Mutations in an antibody Fv modelled against a STAS domain protein

The starting design is an antibody Fv that sits mainly across two helical stretches of a STAS domain-containing protein from Idiomarinaceae. Every effect on binding is a computational call, drawn from predicted structures and not from measurement. Numbering is sequential along each chain.

Target: MNSLQFDVQGDAVVVRGELDRDHVGQAWKEREQWLGSTGTLNIDLCAVEKVDSAGLALLIQVKAELQKQNRDLALRNVNTQLRQFAEVSGVTALLSLS

Starting design: VH: QVQLVQSGAEVKKPGSSVKVSCKASGGSFNDYTVSWVRQAPGQGLEWMGWIMPKYGLTNYAQKFQGRVIITADESSNTAYMELNSLKSEDTAVYYCAKRRNFIGLLLPSDEPPGFDIWGQGTMVTVSS VL: DIVLTQTPLSLPVSLGDQASISCRSSQSLLDSYGELNLHWYLQKPGQSPKLLIYKLSNRYSGVPDRFSGSGSGTDFTLKISRVEAEDLGVYFCSQLSDKATYTFGAGTKLELK

The two are predicted to dock like this:
């Protein structure tokens, strides 16, 4: 059982579980299931239980991939720890965090 | 010991483009963010944009959006800045500079968000 | 964008003087960790800029302790307790905004009287 899931629900991809070094690799391998091919990708982080620097790196990789496709990334329900981590890494605006 | 070595001076006509290179030696760009900063004669520093070479992700200052293209070639450890539609006010020394990128490998860090290593600068002169 | 305003633009000194350079930001530079993200660079004649102080008061490696940074809110100061000939040049304050952009002050030239 993977404790990280990217679940397409309506206009968003809901991320559940642990967004961390142990789980992001598999989620990236399976990105065809949730990345889509057009329009803004909305990622909802409301159900994320844990995040680390590898989790941030996954989101940066998603942003870079969407930039190549001329698409935008929108993050919803970002927790304080992820915001702080993005700030010290200098990517707050790139991830559209407020 | 990372060093940044830039391409040589260029003289350009208005309306043309310039592409300046910045090669890292003694290290790799993959763990860094590379910025381009320019300085017109007798003037201060003006940040133009940056690239995260590992991801190919870029960010540009609003003033240069649409005219600047920053790229990186991982295999040669070289970053590039291309400035299009040159005008006389683009006459300046162009610097590349790097800072450590903490994404993916490190917890929040006490490392400076400033530019600790700079290239030697490339003079670009735009004249008719 | 965050605007950084430096004063004075030119600061004539004698060697051994104390020097004080001001930088004022249009917005708070306080991050979510409680640190002030103001940085100082020195550009000596004919050279590239070099990092001097980061996050308000932290001296970069190799920077003498005669340099100190301080401030709060939007008002920041770089002090040099005893100016030496190697300190002459142009000082820039800078910041990294929460939009991942950098801005610089216009610079303060520290020069001999």
């Amino acid at each position: 059982m993977n404790s990280l899931q990217f679940d397409v629900q309506g206009d968003a991809v809901v991320v559940r579980g642990e967004l961390d070094r142990d789980h992001v690799g598999q989620a990236w391998k399976e990105r065809e299931q949730w990345l889509g091919s057009t329009g803004t990708l909305n990622i909802d982080l409301c159900a994320v239980e844990k995040v680390d620097s590898a989790g941030l790196a996954l989101l940066i990789q998603v942003k870079a991939e969407l930039q190549k496709q001329n698409r935008d990334l929108a993050l919803r329900n970002v927790n304080t720890q992820l915001r702080q981590f993005a700030e010290v890494s200098g990517v707050t605006a790139l991830l559209s965090l407020s | 010991q990372v060093q940044l070595v830039q391409s040589g001076a260029e003289v350009k006509k208005p309306g043309s483009s310039v592409k300046v290179s910045c090669k890292a030696s003694g290290g790799s760009f993959n763990d860094y963010t590379v910025s381009w900063v320019r300085q017109a004669p007798g003037q201060g520093l003006e940040w133009m944009g940056w690239i995260m070479p590992k991801y190919g992700l870029t960010n540009y200052a609003q003033k240069f959006q649409g005219r600047v293209i920053i790229t990186a070639d991982e295999s040669s450890n070289t970053a590039y800045m291309e400035l299009n539609s040159l005008k006389s006010e683009d006459t300046a020394v162009y610097y590349c500079a790097k800072r450590r990128n903490f994404i993916g490998l490190l917890l929040p860090s006490d490392e400076p968000p400033g530019f600790d290593i700079w290239g030697q600068g490339t003079m670009v002169t735009v004249s008719s | 964008d965050i605007v950084l305003t430096q004063t004075p633009l030119s600061l004539p000194v004698s060697l051994g003087d104390q020097a004080s350079i001001s930088c004022r930001s249009s917005q708070s530079l306080l991050d979510s960790y409680g640190e002030l993200n103001l940085h100082w660079y020195l550009q000596k004649p004919g050279q590239s800029p070099k990092l001097l102080i980061y996050k308000l008061s932290n001296r970069y490696s190799g920077v003498p302790d005669r340099f100190s940074g301080s401030g709060s809110g939007t008002d920041f100061t770089l002090k040099i307790s005893r100016v030496e000939a190697e300190d002459l040049g142009v000082y820039f304050c800078s910041q990294l905004s929460d939009k991942a952009t950098y801005t610089f002050g216009a610079g303060t030239k520290l020069e001999l009287k």

Heavy-chain I103 rests on target L56, A57 and I60, while heavy-chain W50, Y55 and L57 cover target L94, I60, Q61 and A64. Light-chain Y33 lies against target Q84 and V88, and light-chain D98 and K99 meet target A93.

The first mutant is heavy-chain L57V/T58A. L57 packs against target A64, and the backbone of T58 hydrogen-bonds to target Q67. The pair is predicted to weaken binding. No reliable pose emerges, though valine may be too short to replace leucine here.

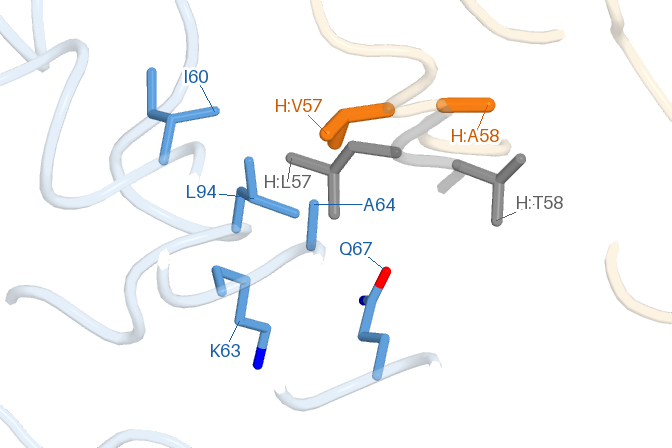
Heavy-chain L57V/T58A near target A64, Q67 and L94, with old side chains gray, new ones orange and target residues blue. These views use one predicted model apiece and draw its polar contacts as dashes; the text follows the consensus of the predictions, so the two can differ.

Heavy-chain M52W/Y55L changes a methionine that grazes target I60 and a tyrosine lying on target I60 and Q61. Computed binding goes down sharply. The model cannot place this mutant with confidence; crowding by tryptophan and loss of the tyrosine ring are both plausible causes.

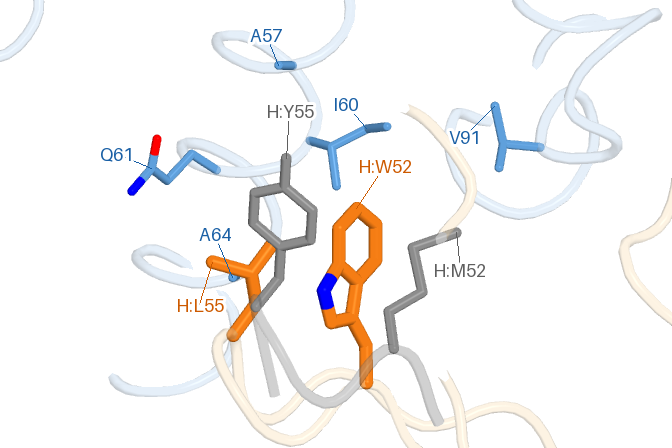
Heavy-chain M52W/Y55L near target A57, I60 and Q61.

Heavy-chain Y55Q/L105Y replaces the same tyrosine, along with a leucine that only brushes target S53. It ranks worse, and its pose is uncertain. Both mutants lacking Y55 lose ground, suggesting that its ring suits target I60, although neither isolates it.

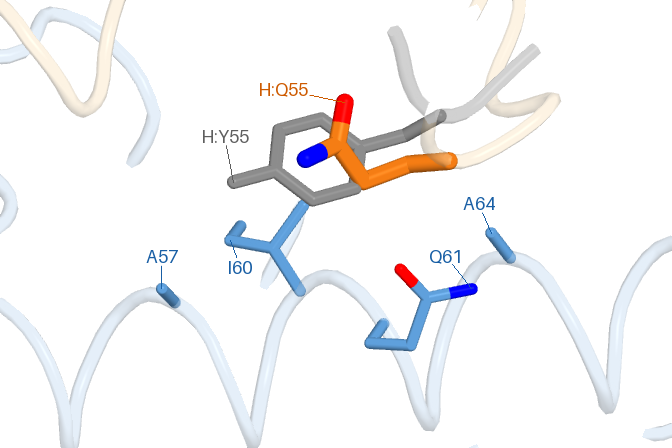
Heavy-chain Y55Q beside target I60 and Q61.

Next, heavy-chain L105E joins light-chain A100G, where the alanine makes marginal contact with target G90. The combination is predicted to strengthen binding greatly and becomes the best design so far. The E105 backbone hydrogen-bonds to target S53, and G100 forms a backbone-to-backbone bond with target G90. Light-chain D98 trades its bond with target A93 for bonds with T92, while heavy-chain T58 releases target Q67. Removing the methyl may let the backbones approach, and glutamate may suit an exposed site, but their contributions cannot be separated.

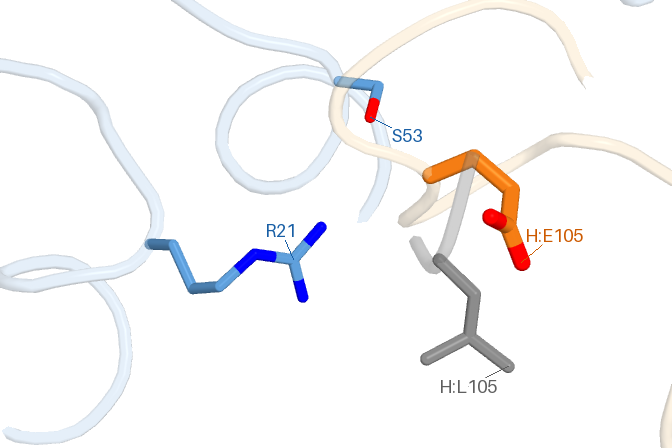
Heavy-chain L105E near target R21 and S53.

On this new background, heavy-chain F102P is paired with light-chain Y33F. F102 skims target S53, V88 and S89, and Y33 packs on target Q84 and V88. Computed binding goes up, and both mutations are carried forward. P102 settles on target S89, and F33 on target F85 and V88. Heavy-chain I103 gains target V91, L106 gains target S53 and G56 bonds to target Q67, although G104 loses a bond to target R21. Proline may steady the loop, while a ring without its hydroxyl may better suit the nonpolar patch.

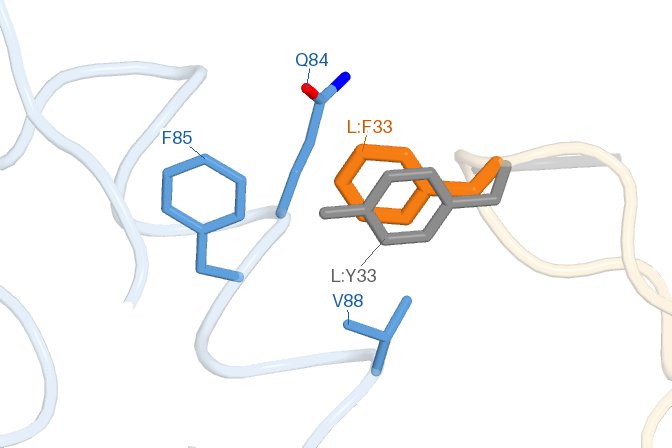
Light-chain Y33F near target Q84, F85 and V88, with the old binder overlaid on the new pose.

Heavy-chain M52L with light-chain L96A alters a methionine at the edge of target I60 and L94 and a leucine with no persistent target contact. This mutant ranks far worse than the best design so far. With no dependable pose, contacts cannot explain the drop; either residue might support the binding loops.

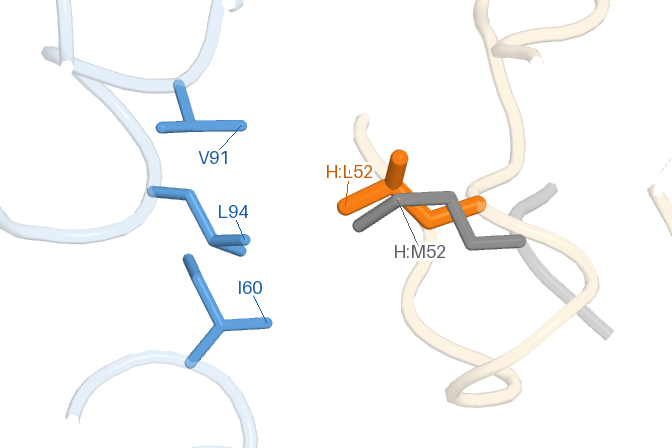
Heavy-chain M52L near target I60, V91 and L94.

In heavy-chain R99M/E105D, the arginine has no stable contact with the target and the glutamate now only grazes target S53. The pair is predicted to be very harmful. The pose is unresolved, and one possibility is that R99 helps shape the third heavy-chain loop.

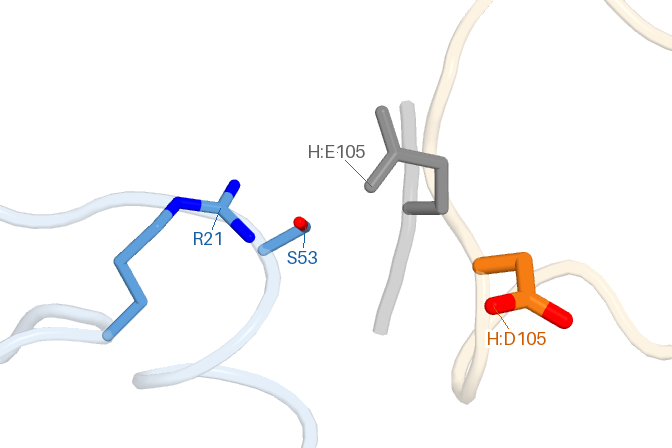
Heavy-chain E105D near target R21 and S53.

Heavy-chain E105D is then combined with light-chain D98L. D98 lies against the like-charged target E87 and makes backbone bonds with target V91 and T92. Computed binding goes down. D105 still brushes target S53, and L98 keeps E87 and a bond to T92, but the backbone-to-backbone bonds disappear. Losing them may outweigh any relief of charge repulsion.

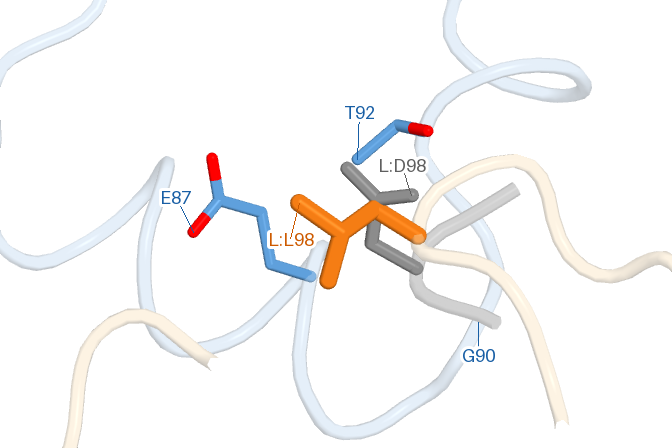
Light-chain D98L near target E87, G90 and T92.

Heavy-chain L57Y/L106V replaces two leucines: L57 now packs on target K63, A64 and L94, and L106 on target S53 and F85. The mutant is predicted to weaken binding substantially. Y57 adds hydrogen bonds to target K63, A64 and Q67, but V106 merely grazes target R21. Heavy-chain W50 also leaves target L94, and G56 loses target Q67. The new bonds apparently do not repay the disturbed packing.

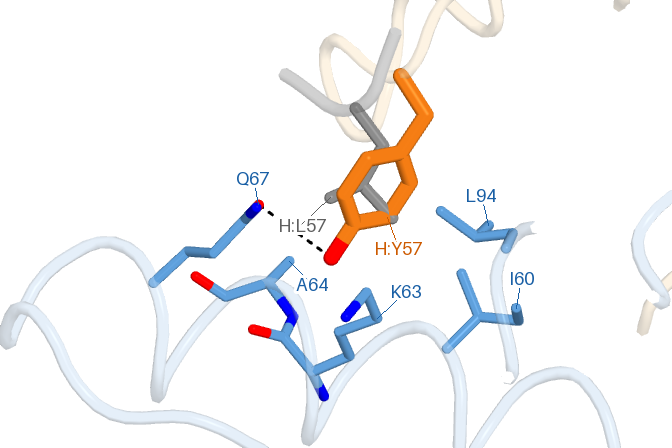
Heavy-chain L57Y among target I60, K63, A64, Q67 and L94.

Heavy-chain L106Q with light-chain S32L changes that same L106 and a serine resting on target Q84. It ranks much worse and has no trustworthy pose. Polar glutamine may suit target F85 poorly, or leucine may crowd target Q84.

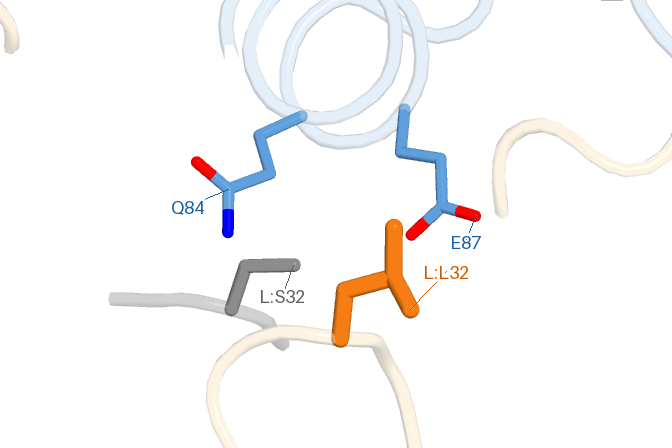
Light-chain S32L near target Q84 and E87.

Heavy-chain L57R/L106F puts a charge on the leucine over target A64 and L94, and a ring on the one beside target F85. Computed binding falls steeply. The Fv adopts a different pose, with R57 forming a salt bridge to target E32 and F106 lying among target L4, F6 and W34. The move suggests that the original site does not accommodate this pair.

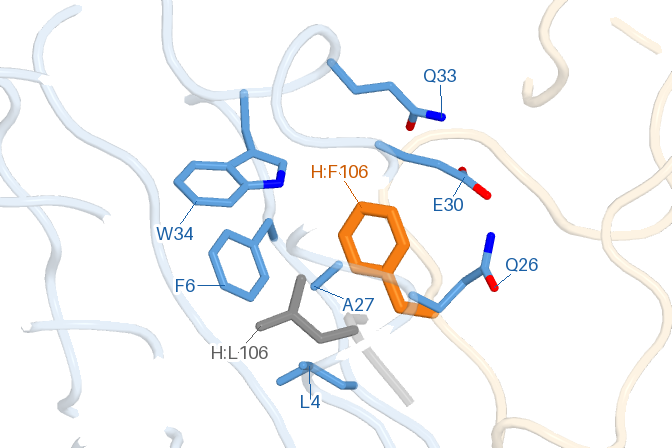
Heavy-chain L106F near target L4, F6 and W34, with the old binder overlaid on the new pose.

Heavy-chain L57A/I103H shortens L57 and replaces the isoleucine seated on target L56, A57, I60 and V91. The change is predicted to be strongly harmful. A57 of the heavy chain retains only target L94, and H103 makes just glancing contacts. A small methyl and a polar ring probably cover this largely hydrophobic surface poorly.

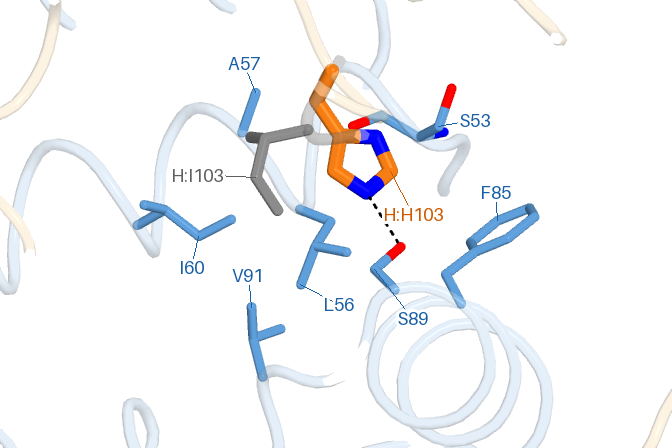
Heavy-chain I103H near target L56, A57, I60 and V91.

Heavy-chain P102Q with light-chain D31W changes residues that pack on target S89 and V88, respectively. The mutant ranks far worse. Q102 bonds to target S89 through its backbone and W31 covers target E87 and V88, but heavy-chain I103 loses target V91, Y55 loses target A64 and G56 loses target Q67. A looser loop or the bulky tryptophan may shift the Fv.

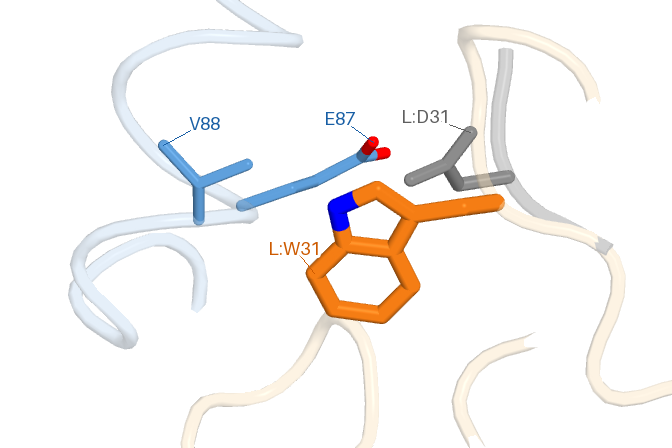
Light-chain D31W near target E87 and V88, with the old binder overlaid on the new pose.

Heavy-chain L57I/I103F keeps both sites hydrophobic, over target K63, A64 and L94 and over target L56, A57, I60 and V91. It is predicted to weaken binding. I57 no longer reaches target K63, F103 misses target V91, and heavy-chain W50 leaves target L94. Shape thus appears to matter as well as hydrophobicity.

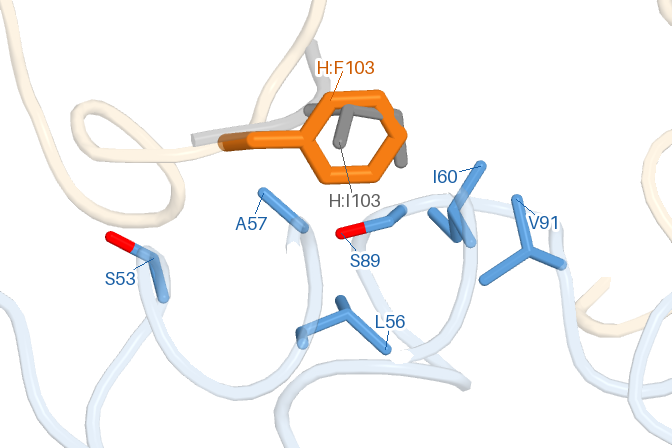
Heavy-chain I103F near target L56, A57, I60 and V91.

Light-chain F33L/D98L replaces the ring on target F85 and V88 and the aspartate bonded to target V91 and T92. Computed binding drops. L33 touches target Q84 and V88 but not F85, and L98 again lacks the backbone-to-backbone bonds. Either loss could account for the result.

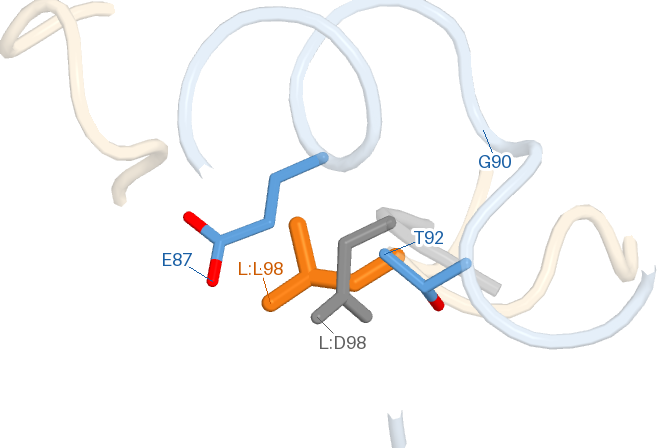
Light-chain D98L beside target E87, G90 and T92.

Light-chain S32D/D98L couples the same aspartate mutation with a change to the serine on target Q84. It is predicted to be very harmful, and no clear pose is found. A new negative charge near target E87 may add to the suspected cost of D98L.

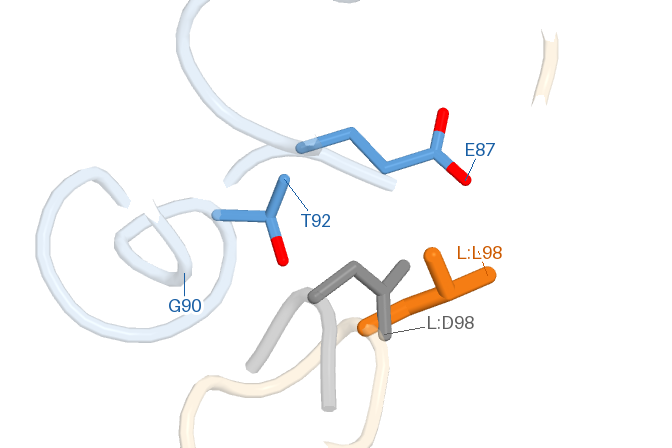
Light-chain D98L alongside target E87, G90 and T92.

Heavy-chain T58M with light-chain F33P alters a threonine that skims target L94 and the ring covering target F85 and V88. This mutant ranks far worse. M58 remains peripheral, and P33 has no lasting target contact. Light-chain L30 and E35 move onto target V88 as D31 leaves it, and heavy-chain L106 loses target F85, suggesting that proline reshapes the loop and uncovers the patch.

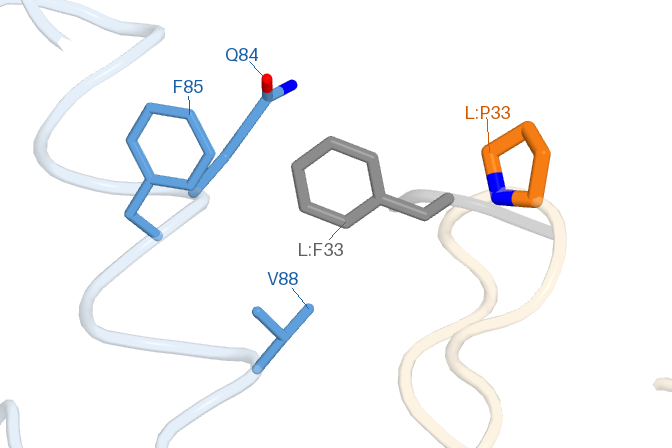
Light-chain F33P near target Q84, F85 and V88.

The best design overall carries heavy-chain F102P/L105E and light-chain Y33F/A100G. It ranks far better than the start, with a moderately confident predicted interface.

Final design: VH: QVQLVQSGAEVKKPGSSVKVSCKASGGSFNDYTVSWVRQAPGQGLEWMGWIMPKYGLTNYAQKFQGRVIITADESSNTAYMELNSLKSEDTAVYYCAKRRNPIGELLPSDEPPGFDIWGQGTMVTVSS VL: DIVLTQTPLSLPVSLGDQASISCRSSQSLLDSFGELNLHWYLQKPGQSPKLLIYKLSNRYSGVPDRFSGSGSGTDFTLKISRVEAEDLGVYFCSQLSDKGTYTFGAGTKLELK

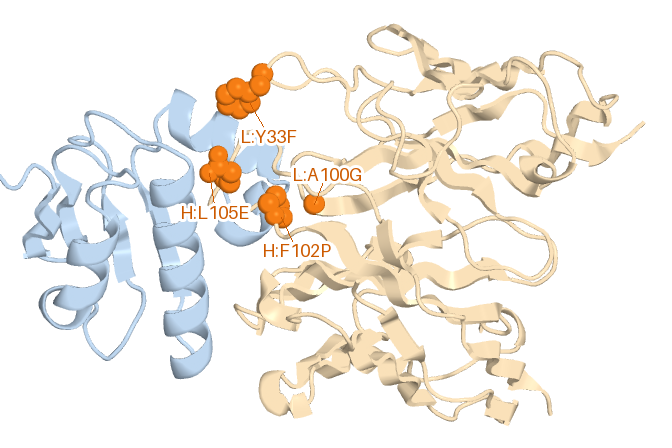
The final complex, with the target pale blue, the binder pale orange and side chains that differ from the start as orange spheres.

Because all mutations come in pairs, individual preferences remain inferences. The predictions favor close-fitting hydrophobic cover: heavy-chain I103 on target L56, A57, I60 and V91; heavy-chain W50, Y55 and L57 across target I60, A64 and L94; and heavy-chain L106 with light-chain F33 around target F85 and V88. They also favor heavy-chain P102 against target S89, glutamate at heavy-chain 105, and light-chain D98 and G100 pairing backbones with target G90 to T92. They argue against resizing or adding polarity to the packing residues, proline at light-chain 33, and leucine at light-chain 98, despite the nearby like charge. Extra contacts in one place do not appear to compensate for an unsettled fit elsewhere.